# Refining a nanobody against a DUF5666 protein

The target is a bacterial DUF5666 domain-containing protein, possibly just one domain of it.

Target sequence: MKYLIAIVCVVFMWSAPSYAQHAHGGEKGPNGGPMEDVAGIDAELMTSGNKITINVFDPKTTKPVATKNFTAAVMIASGSTRETVTLAPQGDNSLQGDAKSPVTAGATITLTIKTADGQSGQAKFKK

Starting nanobody, numbered sequentially: QVQLVESGGGLVQPGGSLRLSCAASGFRMKYFTMNWVRQPPGKGLEWVSGISPVTGTTTYADSVEGRFTIIRDNDKKMVYLQMTSLKTEDTAVYYCAKDKHYFDEVSRDPDGLESEGQGTQVTVSS

Co-folded model of the target and the binder:
């Protein structure tokens, strides 16, 4: 698209060296993070330094889902290092926790989640 | 990466009909307002139509209302523009665009939209 060349340049930036691609696993969700279906909801992973956030959406309505009574944890696997981080409700539709160290590119993050109505499941993301 | 691929353009006579298609990939289309914009010869981009992700609310530029219909298919990740009663002033390159940010509201501002496609040429001429 000629009018949005700057956004097209982001795409071309990633295509110039195929080996500079991001470690994202799924298709991008509403906040730009990778998104996976799990336990009857859509879970979007965001990481910032040590902070891990799961944003939760209803896959049919695309609306945020209240996470007040959810339970969740992630297991972060980076090389031989493994860390489990419990996620607590944050804001209206998020689950959040802090790792001991920044989450590095290439890490595998396995979410285990149980929804307020008791559905549970696991999803894997790659940073 | 966001990709939007337009097709279905062509040469038609005034009063004719045409259906444009847009294939989306790299993002979960169901979360975003999807739009058509166009660029007439020698002019800037004009917003044509939009369709919201949650309510499915459609809106149209005054110049196309009643003649064009925007349709989304979230399962197939497709957006369509059904054009009828085409006029010579509808001649343009048509682009599919998503809103840059998630919200359940149609923006009429091309600057708030994101597109990567080459567009598809529609020429209405006798």
């Amino acid at each position: 698209m000629k009018y949005l060349i700057a956004i097209v340049c982001v795409v071309f930036m990633w295509s110039a060296p195929s080996y500079a691609q991001h470690a994202h696993g799924g298709e991008k969700g509403p906040n730009g993070g990778p998104m996976e279906d799990v336990a009857g909801i859509d879970a979007e992973l965001m990481t910032s330094g040590n902070k891990i956030t799961i944003n939760v959406f209803d896959p049919k309505t695309t609306k945020p889902v209240a996470t007040k009574n959810f339970t969740a944890a992630v297991m972060i696997a980076s090389g031989s290092t493994r860390e489990t981080v419990t996620l607590a409700p944050q804001g209206d539709n998020s689950l959040q926790g802090d790792a001991k160290s920044p989450v590095t590119a290439g890490a595998t993050i396995t979410l285990t989640i149980k929804t307020a109505d008791g559905q549970s499941g696991q999803a894997k993301f790659k940073k | 990466q966001v990709q939007l691929v337009e097709s279905g353009g062509g040469l038609v006579q005034p009063g004719g009909s045409l259906r444009l298609s847009c294939a989306a990939s790299g993002f979960r289309m169901k979360y975003f307002t999807m739009n058509w914009v166009r660029q007439p010869p020698g002019k800037g981009l004009e917003w044509v139509s939009g369709i919201s992700p949650v309510t499915g609310t459609t809106t149209y530029a005054d110049s196309v209302e009643g003649r064009f219909t925007i349709i989304r298919d979230n399962d197939k990740k497709m957006v369509y523009l059904q054009m009828t009663s085409l006029k010579t002033e509808d001649t343009a390159v048509y682009y599919c665009a998503k809103d840059k940010h998630y919200f359940d509201e149609v923006s009429r501002d091309p600057d708030g939209l994101e597109s990567e496609g080459q567009g598809t040429q529609v020429t209405v001429s006798s």

All structures and binding outcomes here are computed predictions, not measurements.

## Round 1

Q: Binder F27 grazes target E27 and K28, while S115 has no stable contact. How do F27E and S115Y compare with the reference, the best design so far?

A: The variant scores below the starting design, which remains the reference. It cannot be placed reliably on the target. Repulsion between the new glutamate and target E27 is one possible cause.

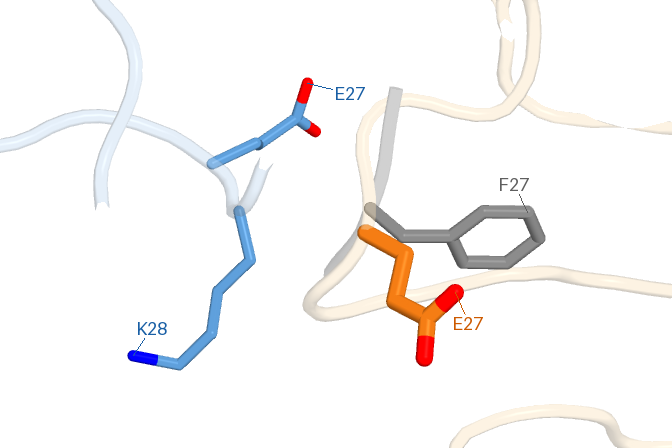
F27E beside target E27 and K28, with the old side chain gray, the new one orange and target residues blue. Each close-up shows one of several predicted models, with close polar atoms joined by dashes; only those that persist from model to model count as bonds in the text.

## Round 2

Q: Binder V54 rests against target K63, and T55 has no lasting partner. What do V54L and T55E do?

A: Predicted affinity rises, and both changes enter the reference. L54 lies against target T61 and T62, while E55 stays unengaged. Leucine's longer reach may suit this loop, though neither change is tested alone.

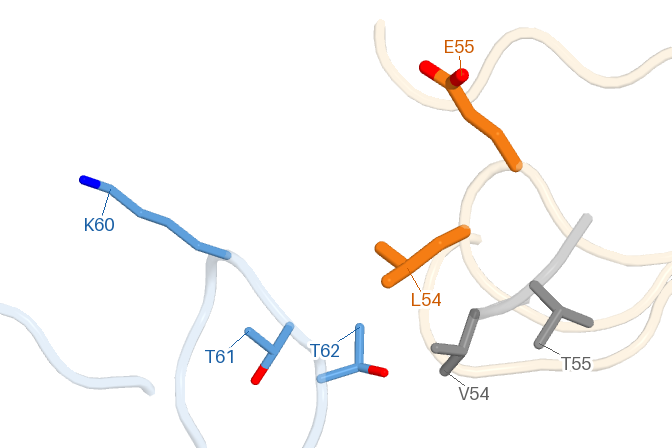
V54L and T55E near target K60, T61 and T62.

## Round 3

Q: Binder K30 hydrogen-bonds to the backbone of target P59 and touches T62; binder L54 meets T61 and T62. What follows from K30W and L54Y?

A: The calculation strongly disfavors the pair, so it is dropped. No dependable binding geometry emerges. Two bulky rings may crowd the same target loop.

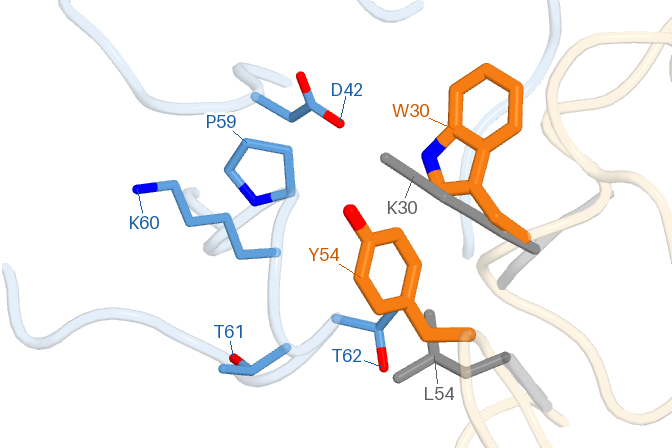
K30W and L54Y with target D42 and P59 through T62.

## Round 4

Q: Binder F32 lies against target G29 and P30, and binder Y102 also covers P30. How do F32Q and Y102K fare?

A: They make a poorer predicted binder, and the reference stands. Q32 only brushes target G29 and P30, K102 grazes N31, and binder F103 now meets P30. Flexible polar side chains probably cover proline less well than aromatic rings do.

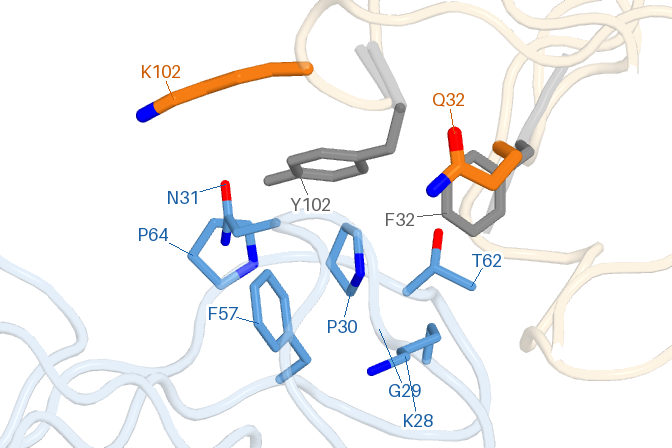
F32Q and Y102K around target G29, P30 and N31.

## Round 5

Q: Neither binder P53 nor H101 consistently touches the target. What happens with P53R and H101R?

A: The variant scores above the reference and replaces it. R53 hydrogen-bonds to both the backbone and side chain of target T62, while R101 finds no regular partner. The new bonds are the likelier explanation, although the changes come together.

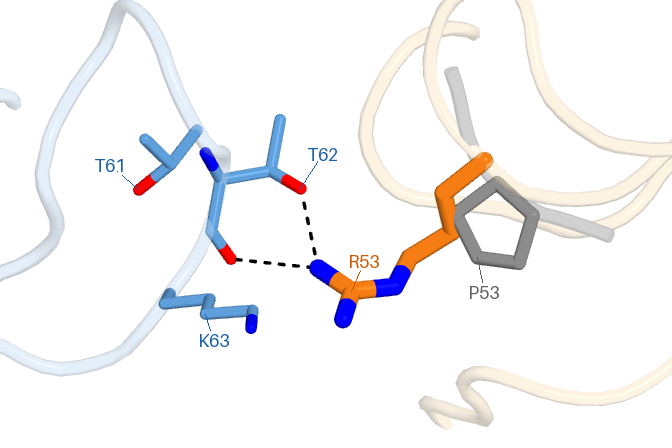
P53R beside target T61, T62 and K63.

## Round 6

Q: Binder Y31 nestles among target P30, M35, D42, F57 and T62, hydrogen-bonding to D42. Binder Y102 touches P30 and F57 and bonds to the T62 backbone. What do Y31F and Y102W bring?

A: Predicted affinity falls, and neither is kept. Both rings retain their nonpolar contacts but lose their hydrogen bonds, suggesting that at least one tyrosine hydroxyl matters.

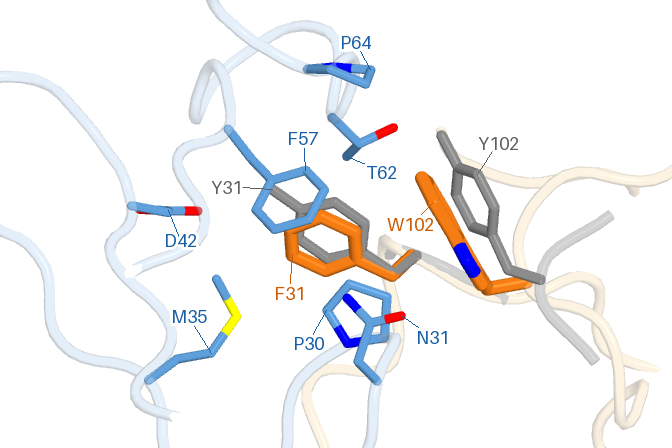
Y31F and Y102W with target P30, M35, D42, F57 and T62.

## Round 7

Q: Binder K30 forms a salt bridge with target D42, which also accepts binder Y31's hydrogen bond. How does K30R with Y31F compare?

A: It is disfavored by the calculation and set aside. R30 keeps lysine's contacts with target P59 and T62, but both links to D42 vanish, as does binder R53's bond to the T62 backbone. Preserving charge and ring shape appears insufficient.

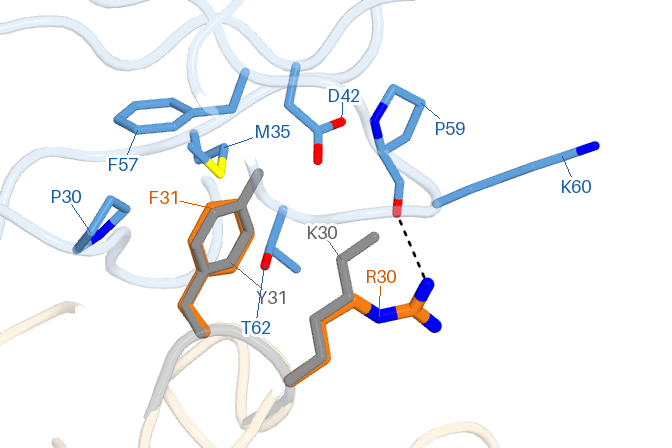
K30R and Y31F near target D42, P59 and T62.

## Round 8

Q: Binder Y31 bonds to target D42, and neighboring F32 covers target G29 and P30. What comes of Y31F with F32T?

A: By the model, this variant is far less likely to bind, so the reference stays. Its placement is uncertain. Losing a hydroxyl and a ring may weaken two adjacent anchors at once.

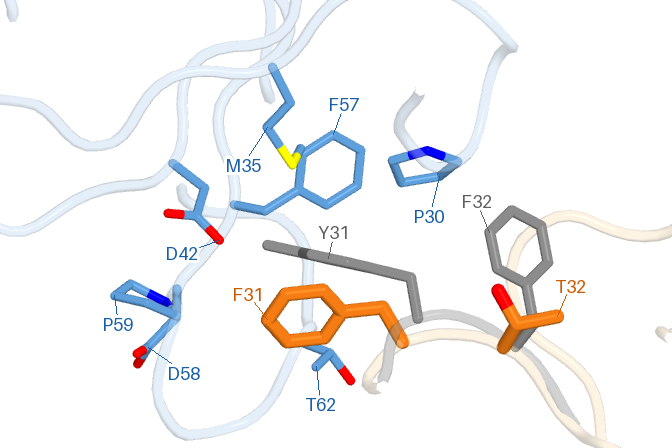
Y31F and F32T overlaid on the reference pose, near target P30, M35, D42 and F57.

## Round 9

Q: Binder R28 forms salt bridges with target D37 and D42, touches M35, and bonds to the K28 and M35 backbones. Binder G112 has no stable contact. What do R28W and G112D do?

A: They give a better predicted binder, the new reference. W28 keeps the backbone bond with target K28, adds one to the E27 backbone, and lies against E27, M35, E36 and D42. Binder L54 gains contact with target K63, while D112 stays unengaged. Broad packing may outweigh the lost salt bridges, though G112D could contribute.

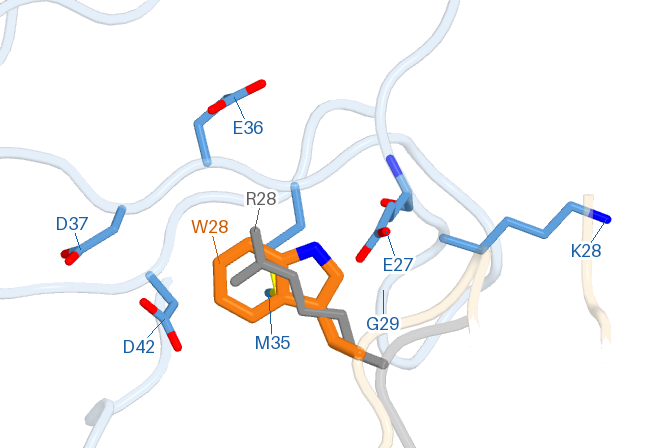
R28W among target E27, K28, M35, E36, D37 and D42.

## Round 10

Q: Binder R53 bonds to target T62 through that residue's backbone and side chain, and binder L54 touches K63. How do R53K and L54Y fare?

A: The pair scores far below the reference and is discarded. The binder shifts, K53 keeps only the side-chain bond, and Y54 meets target K60 and T61. Either the lost bond or the larger ring could be responsible.

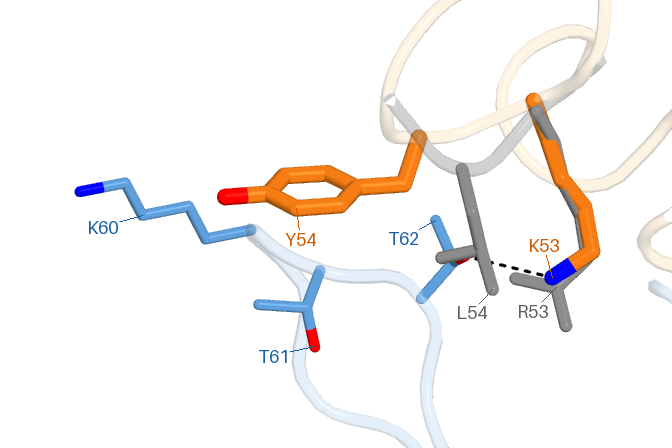
R53K and L54Y beside target K60, T61 and T62.

## Round 11

Q: Binder F27 rests on target K28, while binder R53 holds T62. What if F27Y accompanies R53K?

A: Predicted affinity falls sharply, leaving the reference unchanged. Y27 still touches target K28, but K53 again lacks the T62 backbone bond. Binder L54 moves from target K63 to T62, and binder W28 reaches D37. R53K is the common suspect with round 10, perhaps because lysine cannot reproduce arginine's spread of hydrogen-bond donors.

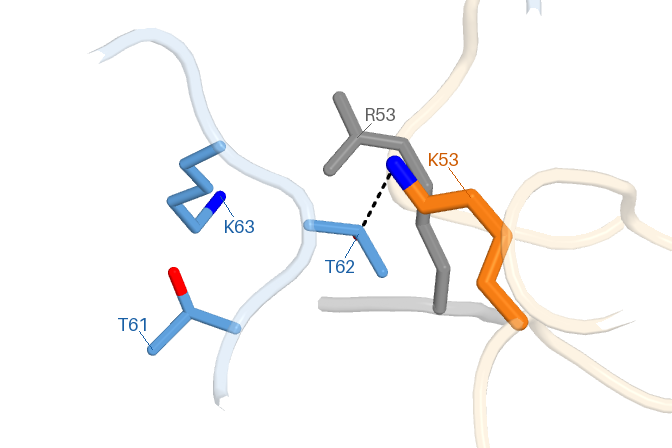
R53K with target T61, T62 and K63.

## Round 12

Q: Binder G26 pairs backbone to backbone with target K28, and binder Y31 fills the site around P30, M35, D42 and F57. What follows from G26Y and Y31M?

A: The result is a much poorer predicted binder and is not kept. The model settles on no trustworthy complex. Methionine lacks tyrosine's ring and hydroxyl, and replacing glycine may strain the binder's loop.

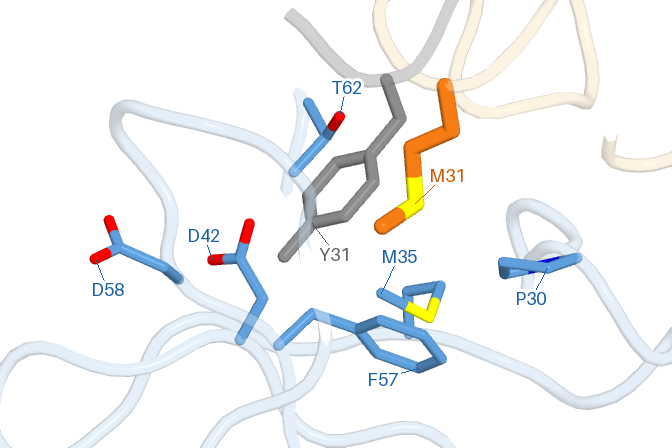
Y31M among target P30, M35, D42, F57 and T62.

## Round 13

Q: Binder K30 engages target D42, P59 and T62, while binder Y102 engages P30, F57 and T62. How do K30I and Y102V compare?

A: They score below the reference and are dropped. I30 retains only target T62, and V102 only P30. Binder W28 gains a bond to the M35 backbone, but target K63 loses binder L54 and sits near the like-charged R53. Shorter nonpolar side chains probably cannot replace the missing polar links.

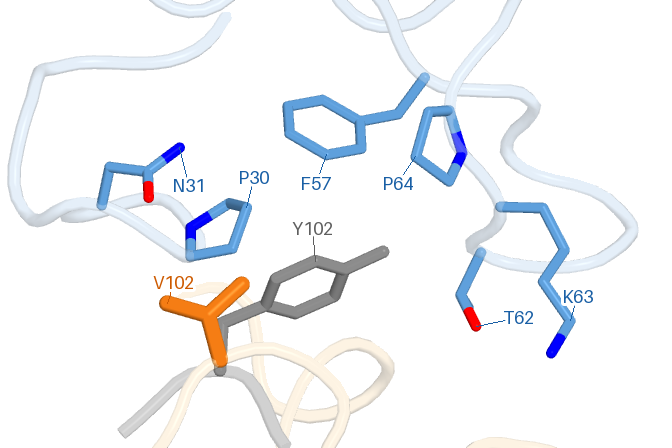
Y102V near target P30, F57 and T62.

## Round 14

Q: Binder T33 and F103 make no persistent target contacts. What happens with T33S and F103S?

A: The calculation favors the pair, and both join the reference. Neither serine engages the target, so direct contacts do not explain the gain. The effect may be indirect: binder R53 adds a bond to the backbone of target T61, and binder L54 trades K63 for T62.

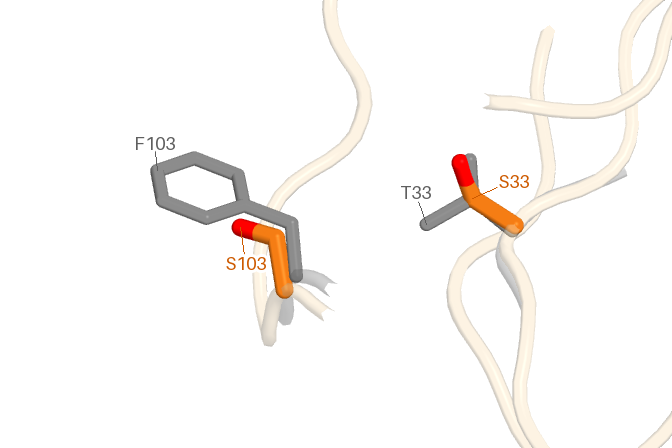
T33S and F103S, with no target residue close enough to draw.

## Round 15

Q: Binder F27 leans on target K28, and binder R53 bonds to T61 and T62. What do F27H and R53S do?

A: Binding becomes far less likely, by the model, and the reference holds. No reliable pose is found. Serine is probably too short for arginine's bonds, and histidine may pack less well against target K28.

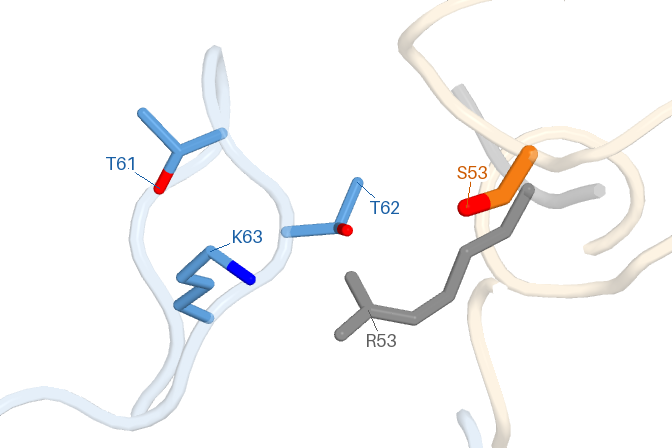
R53S beside target T61, T62 and K63.

## Round 16

Q: Binder Y31 and Y102 share target P30 and F57, bonding to D42 and T62 respectively. How do Y31F and Y102T fare?

A: Predicted affinity falls steeply, and neither is kept. The binder shifts, both hydrogen bonds disappear, and T102 touches only target P30. Binder R53 also loses its bonds to T61 and T62. A new salt bridge from binder D104 to target K63, and contact between binder W28 and target D37, apparently cannot compensate.

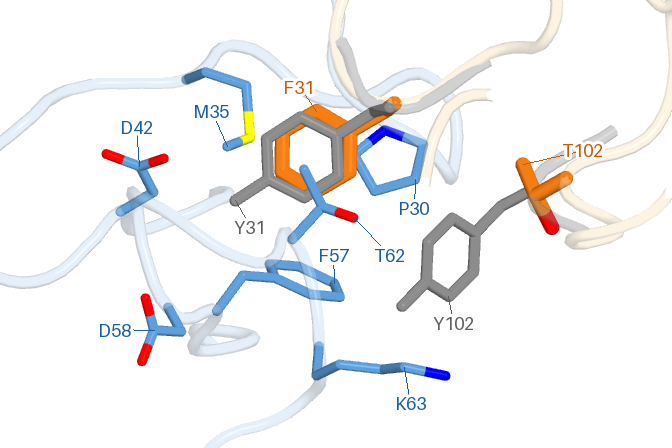
Y31F and Y102T with target P30, D42, F57, T62 and K63.

## The final design

The best design, from round 14, scores far above the start. It carries R28W, T33S, P53R, V54L, T55E, H101R, F103S and G112D, and its interface is predicted with confidence.

Final sequence: QVQLVESGGGLVQPGGSLRLSCAASGFWMKYFSMNWVRQPPGKGLEWVSGISRLEGTTTYADSVEGRFTIIRDNDKKMVYLQMTSLKTEDTAVYYCAKDKRYSDEVSRDPDDLESEGQGTQVTVSS

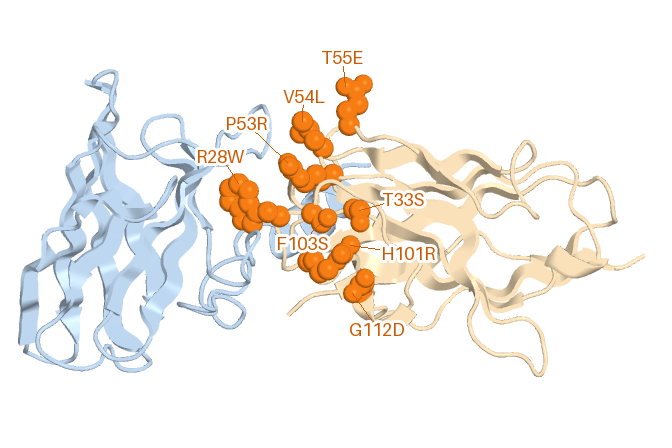
The final complex, with the target pale blue, the binder pale orange and changed side chains as orange spheres.

## What this target wants

The predictions favor aromatic cover around target P30, supplied by binder Y31, F32 and Y102. Tyrosine suits positions 31 and 102, apparently because it also bonds to target D42 and the T62 backbone. Nearby, binder W28 spreads over target M35 and its surroundings, binder G26 and F27 hold target K28, and binder K77 pairs with target E27.

Along the target's P59 to T62 loop, the favored binder residues are lysine at 30, which also reaches D42, arginine at 53 for backbone hydrogen bonds, and a moderately sized leucine at 54.

The calculation disfavors variants that replace either tyrosine, remove the ring at 32, substitute F27, K30 or R53, or put tyrosine at 26 or 54. Even conservative swaps appear among the poorer designs. Because every change comes paired with another, these preferences at single positions remain inferences.